# Designing a minibinder against a MucR regulator

A tyrosine on one of the target's helices offers a binder both an aromatic ring to lean on and a hydroxyl for hydrogen bonding, with positively charged side chains close by. The target is a MucR family transcriptional regulator from Alphaproteobacteria, and the binder is a helical miniprotein of 94 residues. All structures and binding effects here are computed, not measured.

Target sequence: MEQKSEITDMVVEIVSAYVGNNAVSPNDVPSLIQSIYGALNGLSNAATAEPAQPQTPAVSVKKSISDEYIVCLEDGRKFKSLKRHLRTKYNMSPEDYRAKWNLPKDYPMVAPSYAAARSDLAKQMGLGQGGRQKPSPARATRRKAAQ

Starting binder: NGGGKKEKKEEKEEKEEQEFMQDSMAKLIRRVRKLLKLPLSKSQLKYVGTMIQVLFAMAEDLEFTPELAELSREIHELIRDLFKSMREYKKENQ

A model of the two together, with the target as the first chain:
């Protein structure tokens, strides 16, 4: 409220001084007001905008993926899965993390050997899980995603 | 400095949580290893498989340390022993 009023007062003062010293058509006054208001808002936004912090990854993206762990680009710490670390420490989703570092959409959040071992175990145990991973075009994908 | 002190407290709590979970994993590994020395039924083999899946889930949330690397090697040994027991069960029960 006070900040908006302050900008409005500055716009009035600047416009009054400008039209007092320059010939301005009455039809141009609204555009002049909007231009000055936008400029002052832009300066205020720029003044409150922090400069972008340098984004240097803790390790190279290629070296961040190891068979048994993934190195977090934010801090260099190693995890079998990044998901909880990113959420709890940095309040980032995997999508936010991939976007920040310009990573491919398929960049792994889980170490390859961990994912493979877990999949292998589930496959061996899932063979007895009702034996109903029958190929059924539409229905099976929903049930499989739930598992 | 106050910033350093707060971070140090959080780091200590993370370290304590990590150590507690690693100790819990070690205890569960020992129990599973003992079970796999017995002739197990089909349902008991599935239960052991579930316990190993819990070990994977516990490891997922931890920082990778030399201690976790050792526990991970032990979990892989349990998986190999489980698969061996499952093959033996199938041969004896056709």
């Amino acid at each position: 409220m006070e900040q908006k009023s302050e900008i409005t007062d500055m716009v009035v003062e600047i416009v009054s001084a400008y039209v007092g010293n320059n010939a301005v058509s009455p039809n141009d006054v609204p555009s002049l007001i909007q231009s000055i208001y936008g400029a002052l808002n832009g300066l205020s936004n720029a003044a409150t905008a922090e400069p972008a912090q340098p984004q240097t990854p803790a390790v190279s993206v290629k070296k961040s993926i190891s068979d048994e762990y993934i190195v977090c680009l934010e801090d260099g710490r190693k995890f079998k899965s990044l998901k909880r670390h990113l959420r709890t420490k940095y309040n980032m989703s995997p999508e936010d993390y991939r976007a920040k570092w310009n990573l491919p959409k398929d960049y792994p959040m889980v170490a390859p050997s961990y994912a493979a071992a877990r999949s292998d175990l589930a496959k061996q145990m899932g063979l007895g899980q009702g034996g109903r991973q029958k190929p059924s075009p539409a229905r099976a994908t929903r049930r499989k995603a739930a598992q | 400095n106050g910033g350093g002190k707060k971070e140090k407290k959080e780091e200590k709590e993370e370290k304590e949580e990590q150590e507690f979970m690693q100790d819990s994993m070690a205890k569960l590994i020992r129990r599973v290893r003992k079970l796999l020395k017995l002739p197990l039924s089909k349902s008991q083999l599935k239960y052991v498989g579930t316990m190993i899946q819990v070990l994977f889930a516990m490891a997922e949330d931890l920082e990778f340390t030399p201690e976790l690397a050792e526990l991970s090697r032990e979990i892989h040994e349990l998986i190999r022993d489980l698969f061996k027991s499952m093959r033996e069960y199938k041969k004896e029960n056709q």

Each variant is made from, and compared with, the best design so far, called the baseline. Mutations are always in the binder.

## Around target Y114 and L121

The first variant is K46->N/E60->L/L82->T/M86->H. Binder E60 touches target S81, hydrogen-bonds to Y114 and forms a salt bridge with R118. Binder K46 rests against target G128, L82 grazes L121, and M86 meets Q124. Swapping in these mutations is predicted to weaken binding, so the baseline stays. No reliable bound structure emerges. Leucine cannot make glutamate's polar bonds, a plausible cost, though the other mutations may contribute.

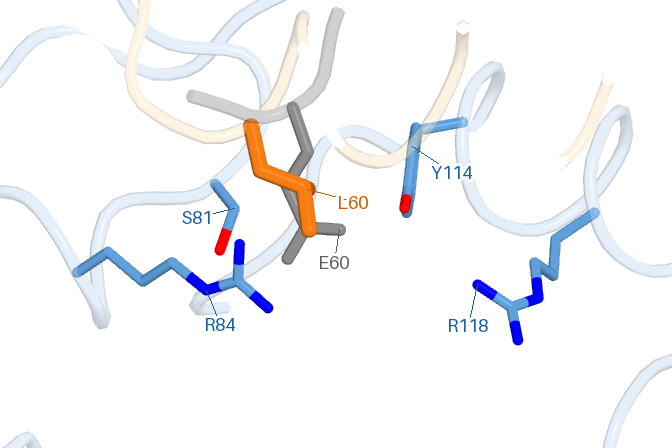
Binder E60->L beside target S81, R84, Y114 and R118, with the old side chain gray, the new one orange and target residues blue, as in all close-ups. Each close-up shows one of several predicted models, with close polar atoms joined by dashes; the text counts only contacts that most of the models share.

In Q53->E/I79->Q, the old glutamine lies against target L121 and M125, while the isoleucine has no stable partner. I'd call this pair a predicted winner, and it becomes the baseline. Binder E53 contacts target P26 and L121, Q79 hydrogen-bonds to the backbone of A117, and F83 also reaches D120. Glutamine's amide can satisfy a backbone group as isoleucine cannot, which may help, but neither mutation is tested alone.

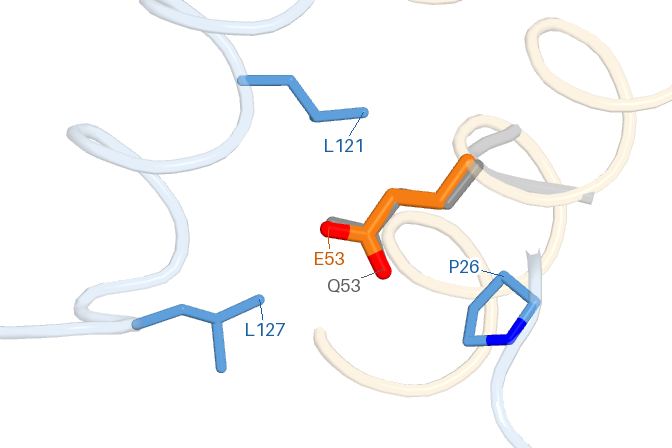
Q53->E near target P26, L121 and L127, with the old binder overlaid on the new pose.

## Helix 1 and the loop between helices 2 and 3

E17->K reverses the charge of a helix 1 residue that leans on target Y37. Predicted binding improves, and the lysine is carried forward. K17 has no persistent target contact in this model, so contacts do not explain the gain. It might ease repulsion among the binder's nearby glutamates.

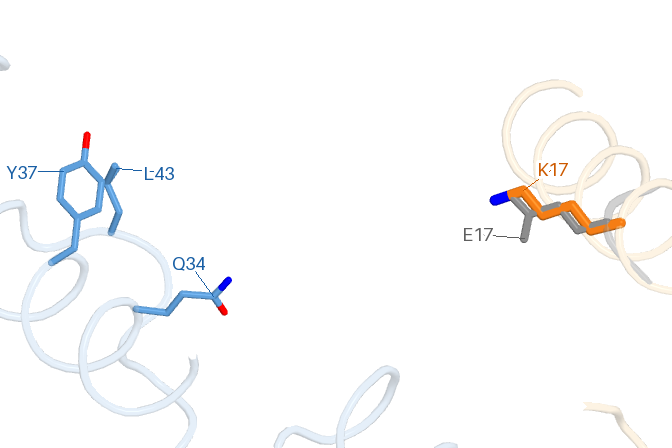
E17->K with target Q34, Y37 and L43.

E14->Y/E63->F/F64->K changes the residues facing a target strand. Binder E14 forms a salt bridge with target R77, and E63 touches R77 and F79. Binder F64 nestles among target E68, Y69, K78 and K80, with a backbone-to-backbone hydrogen bond to K78. Honestly, this mutant looks like a large step backward in predicted binding, and it is dropped. The model cannot place it with confidence. Removing acids beside R77 and putting lysine among target lysines could both be costly.

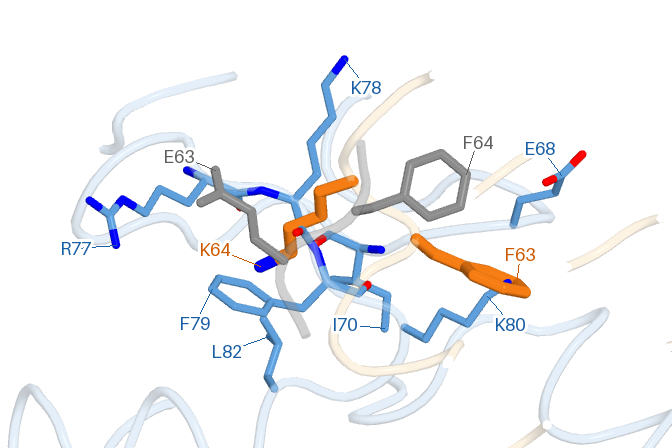
F64->K and E63->F overlaid on the earlier pose, near target E68, R77, K78, F79 and K80.

## The end of helix 2 and its neighbors

Let's talk about F56->L/E60->D/L62->F. Binder F56 lies across target Y114, A117, R118 and L121, and hydrogen-bonds to Y114 through the backbone. Binder E60 bonds with target S81, Y114 and R118, while L62 brushes F79. The set badly hurts predicted binding and is discarded. The pose shifts: L56 loses target L121, D60 keeps Y114 but loses S81 and R118, and F62 only skims K78 and F79. The shorter side chains at 56 and 60 probably lack the necessary reach.

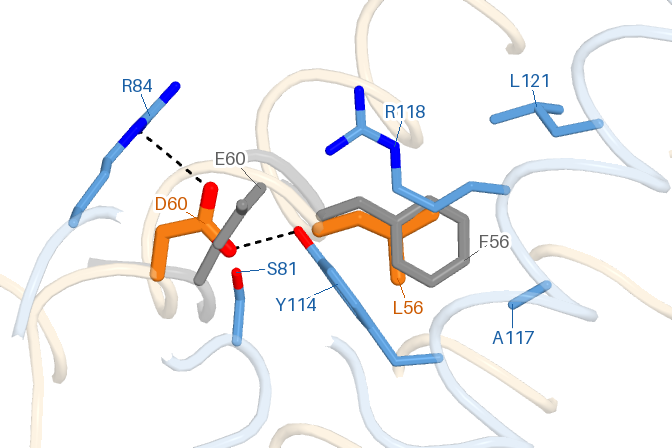
F56->L and E60->D with target S81, R84, Y114, A117, R118 and L121.

L62->F/H76->W enlarges two marginal residues, which only graze target F79 and A117, respectively. Swapping in these aromatics leaves a weaker predicted binder, so neither is kept. F62 again skims target K78 and F79, and W76 finds no lasting partner. The bulk seems to buy little interface, though the contacts do not clearly account for the loss.

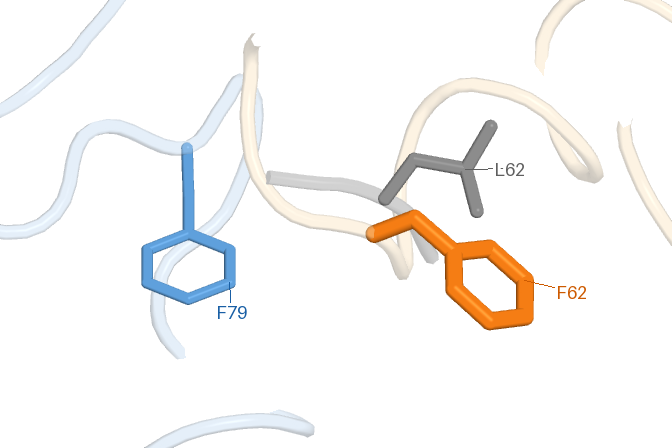
L62->F beside target F79.

A57->L/E60->Y/F64->P/L82->F alters E60, with its bonds to target S81, Y114 and R118, and F64, with its hold on the strand at K78. Binder A57 lightly touches target Y114, and L82 brushes L121 and M125. I'd call this a heavy loser in predicted binding, and the baseline stands. No dependable pose is found. Tyrosine lacks the charge to pair with R118, and proline has neither an aromatic ring nor a backbone NH, so there are several possible culprits.

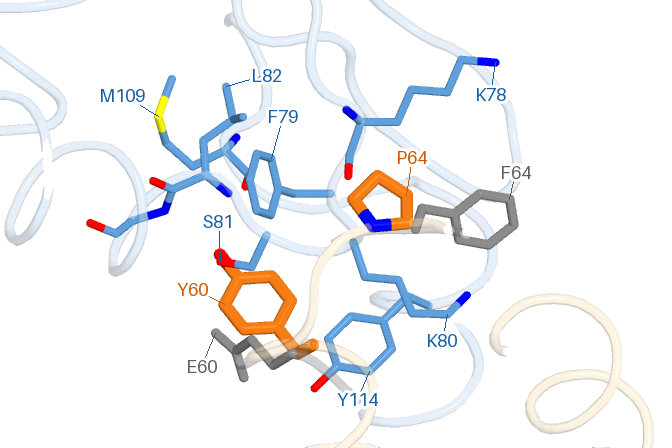
F64->P and E60->Y overlaid on the earlier pose, with target residues including K78, K80, S81 and Y114.

## Helix 3 and the site around target K78

In E14->D/A69->S/F83->M, binder E14 starts out paired with target R77, A69 has no regular contact, and F83 covers D120, L121 and Q124. Predicted binding worsens sharply, and the variant is set aside. D14 hardly reaches R77, and M83 retains only Q124. A new hydrogen bond from S69 to target E68 apparently cannot offset the shortened acid and missing ring.

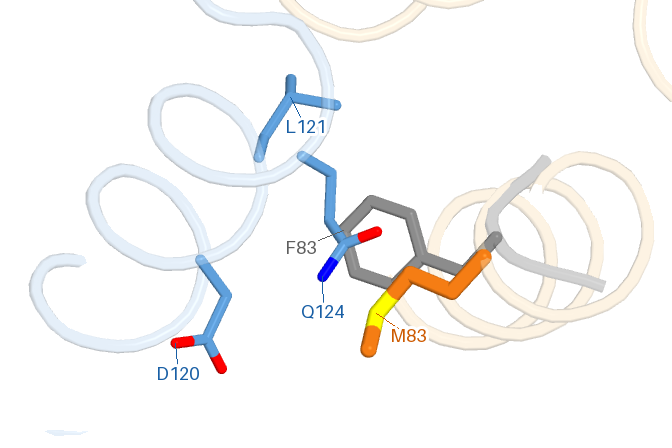
F83->M with target D120, L121 and Q124.

F64->Y adds a hydroxyl to the ring sitting among target E68, Y69, K78 and K80. Honestly, this mutant looks like a wash in the prediction, so the baseline keeps phenylalanine. Y64 has the same neighbors and the same backbone bond to K78, suggesting that the site tolerates the hydroxyl without gaining from it.

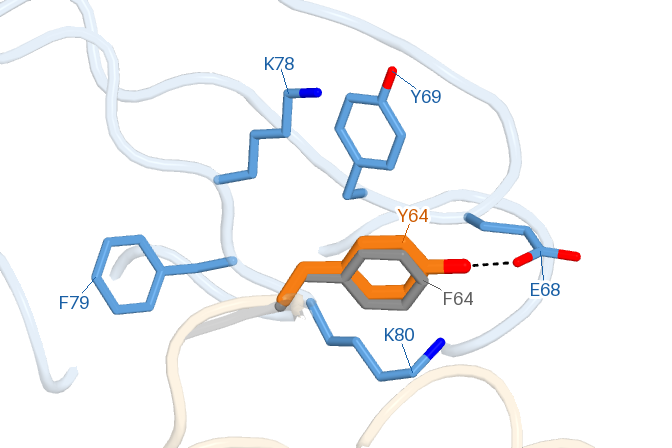
F64->Y with target E68, Y69, K78, F79 and K80, the old binder overlaid on the new pose.

## The faces of helices 2 and 3

Consider T50->P/E53->D/E60->N. Binder T50 just reaches target M125, E53 rests on L121, and E60 bonds with S81, Y114 and R118. These mutations severely hurt predicted binding and are not retained. The model settles on no trustworthy complex. Proline may disrupt helix 2, while asparagine cannot form the salt bridge to R118.

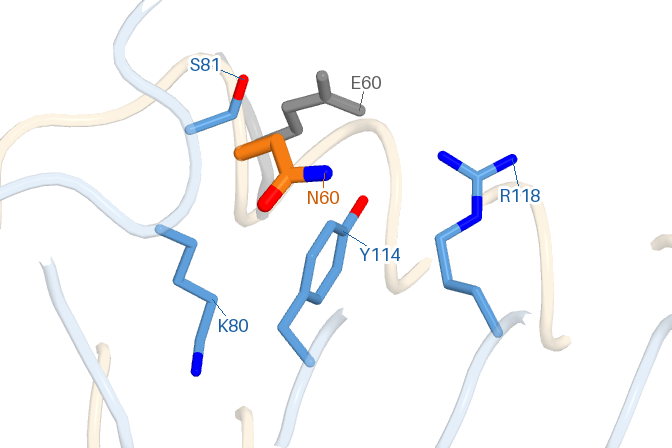
E60->N overlaid on the earlier pose, near target K80, S81, Y114 and R118.

F64->W/Q79->W/F83->M replaces the ring beside target K78, the amide bonded to A117's backbone, and the ring over D120, L121 and Q124. Swapping in this trio leaves a far weaker predicted binder, and the baseline is unchanged. Its placement is too uncertain to read contacts from. Tryptophan may be too bulky at either site, and F83->M has already appeared in another poor variant, but no single cause is isolated.

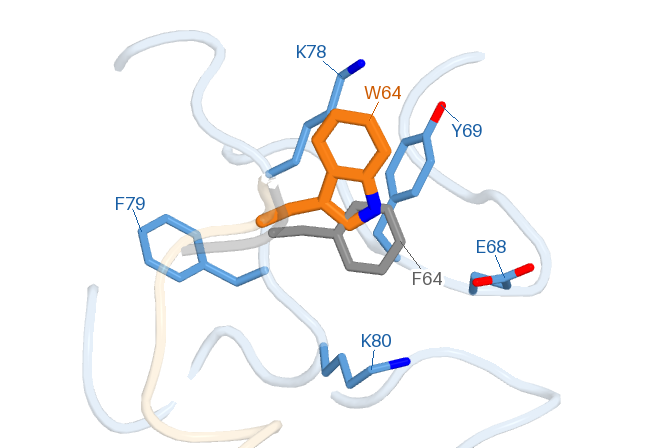
F64->W overlaid on the earlier pose, among target E68, Y69, K78, F79 and K80.

## The target's N-terminal helices and the patch near M125

In S24->I/Y47->E/A59->G, binder S24 and Y47 have no consistent target contacts, and A59 lies against target K80. I'd call the combination a winner for predicted binding, and it becomes the baseline. I24 fits against target T8, V11 and I33, E47 meets G20, and G59 retains only slight contact with K80. Binder K17 now touches target Y37, M21 meets Q34, and D23 hydrogen-bonds to T8, although E60 loses its hydrogen bond to S81. Isoleucine suits this largely nonpolar patch and may help seat helix 1, but the gain belongs to the set.

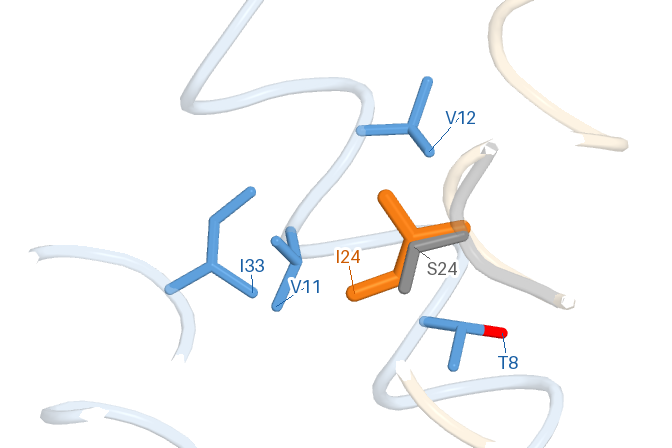
S24->I with target T8, V11, V12 and I33, the old binder overlaid on the new pose.

E13->K/K46->M/L55->F/K90->R starts from binder E13 grazing target L43 and K46 lying on M125, while L55 and K90 lack steady partners. Computed binding improves, and all four mutations are kept. K13 sits more firmly on L43, and M46 spreads across target M125, G128 and Q129. R90 brushes target Q124 and L127, and F55 makes no regular contact. Binder M21 loses target Q34, and K27 loses a hydrogen bond to T8. Methionine's flexible, uncharged chain may suit the M125 surface better than lysine does.

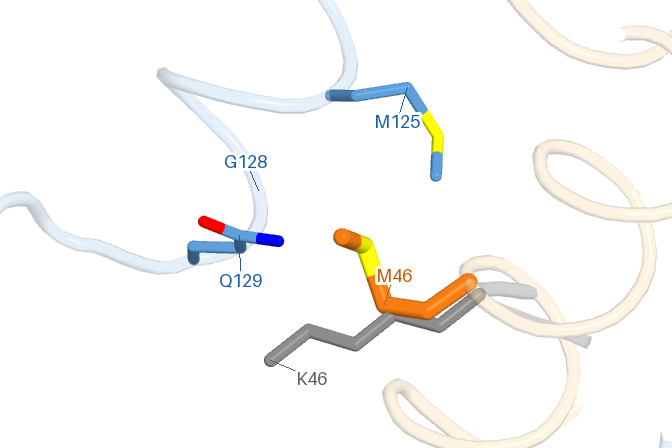
K46->M with target M125, G128 and Q129.

## The loop and the surrounding helices

F64->Y/I75->V/H76->A revisits the ring beside target K78. Binder I75 has no stable target contact, and H76 only skims A117. This mutant looks like an improvement in predicted binding and becomes the baseline. Y64 preserves the ring's contacts, while V75 and A76 have no steady partners. Elsewhere, binder F20 gains target I33, L28 gains V15, and K27 recovers its bond to T8. Since F64->Y alone is neutral on an earlier baseline, the smaller helix 3 residues may be helping indirectly, perhaps by letting the helices settle differently.

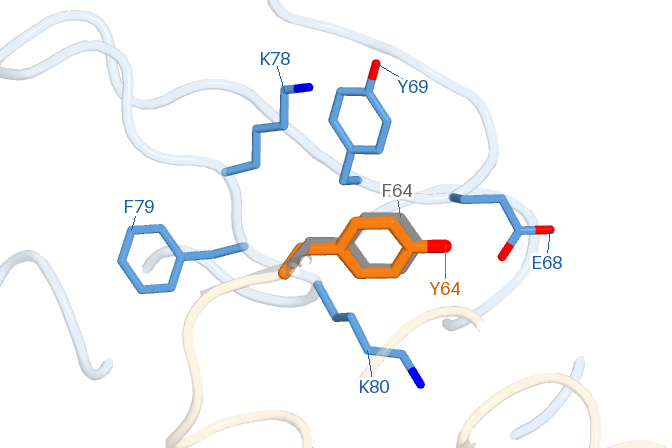
F64->Y among target E68, Y69, K78, F79 and K80.

Now take K27->H/E53->R/E60->N. Binder K27 touches target T8 and V12, hydrogen-bonding to T8 and forming a salt bridge with D9. Binder E53 contacts target P26 and L121, and E60 engages S81, Y114 and R118. The set greatly hurts predicted binding and is rejected. H27 still touches T8 and V12 but loses its polar bonds, R53 adds L127, and N60 keeps S81 and Y114 but loses R118. The contacts of binder F20 with I33 and L28 with V15 disappear, as does D23's hydrogen bond to T8. The lost salt bridges are a likely cause.

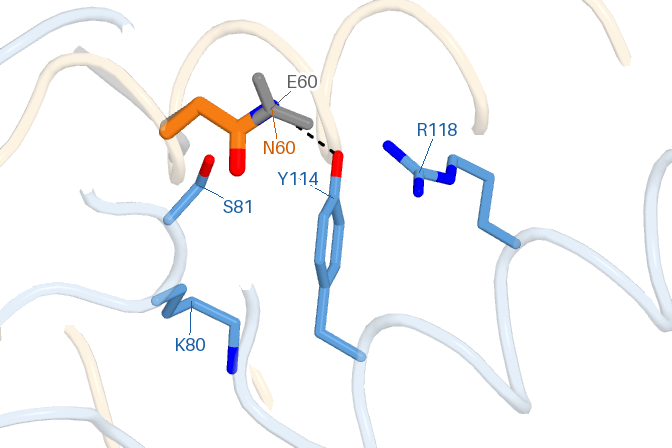
E60->N with target K80, S81, Y114 and R118.

## What the target asks of a binder

The best design overall carries Q53->E/I79->Q, E17->K, S24->I/Y47->E/A59->G, E13->K/K46->M/L55->F/K90->R and F64->Y/I75->V/H76->A. It is predicted to bind far better than the start, with a confidently modelled interface.

Final binder: NGGGKKEKKEEKKEKEKQEFMQDIMAKLIRRVRKLLKLPLSKSQLMEVGTMIEVFFAMGEDLEYTPELAELSREVAELQRDLFKSMREYRKENQ

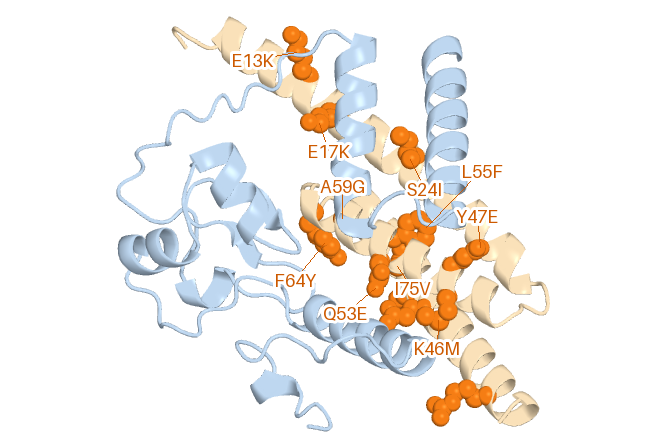
The final complex, with the target pale blue, the binder pale orange and side chains that differ from the start shown as orange spheres.

The predictions favor long, charged side chains opposite the target's charges: binder E60 at R118 and Y114, E14 and E63 at R77, and K27 at D9. Binder D61 also pairs with target R84, though it is never varied. Every variant replacing E60 fares worse, always alongside other mutations.

They also favor aromatic rings at binder 56 and 83, flanking target L121, and phenylalanine or tyrosine at 64, with its backbone bond to K78 intact. Nonpolar binder F20, I24 and L28 cover the target's N-terminal helices, M46 suits M125, and Q79 supplies an amide for the backbone of A117.

The models argue against shortening or removing the key acids, giving up those rings, putting proline at 50 or 64, and adding bulky aromatics at 62, 76 or 79. Most of this evidence comes from combined mutations, so it is firmer for the overall pattern than for any one position.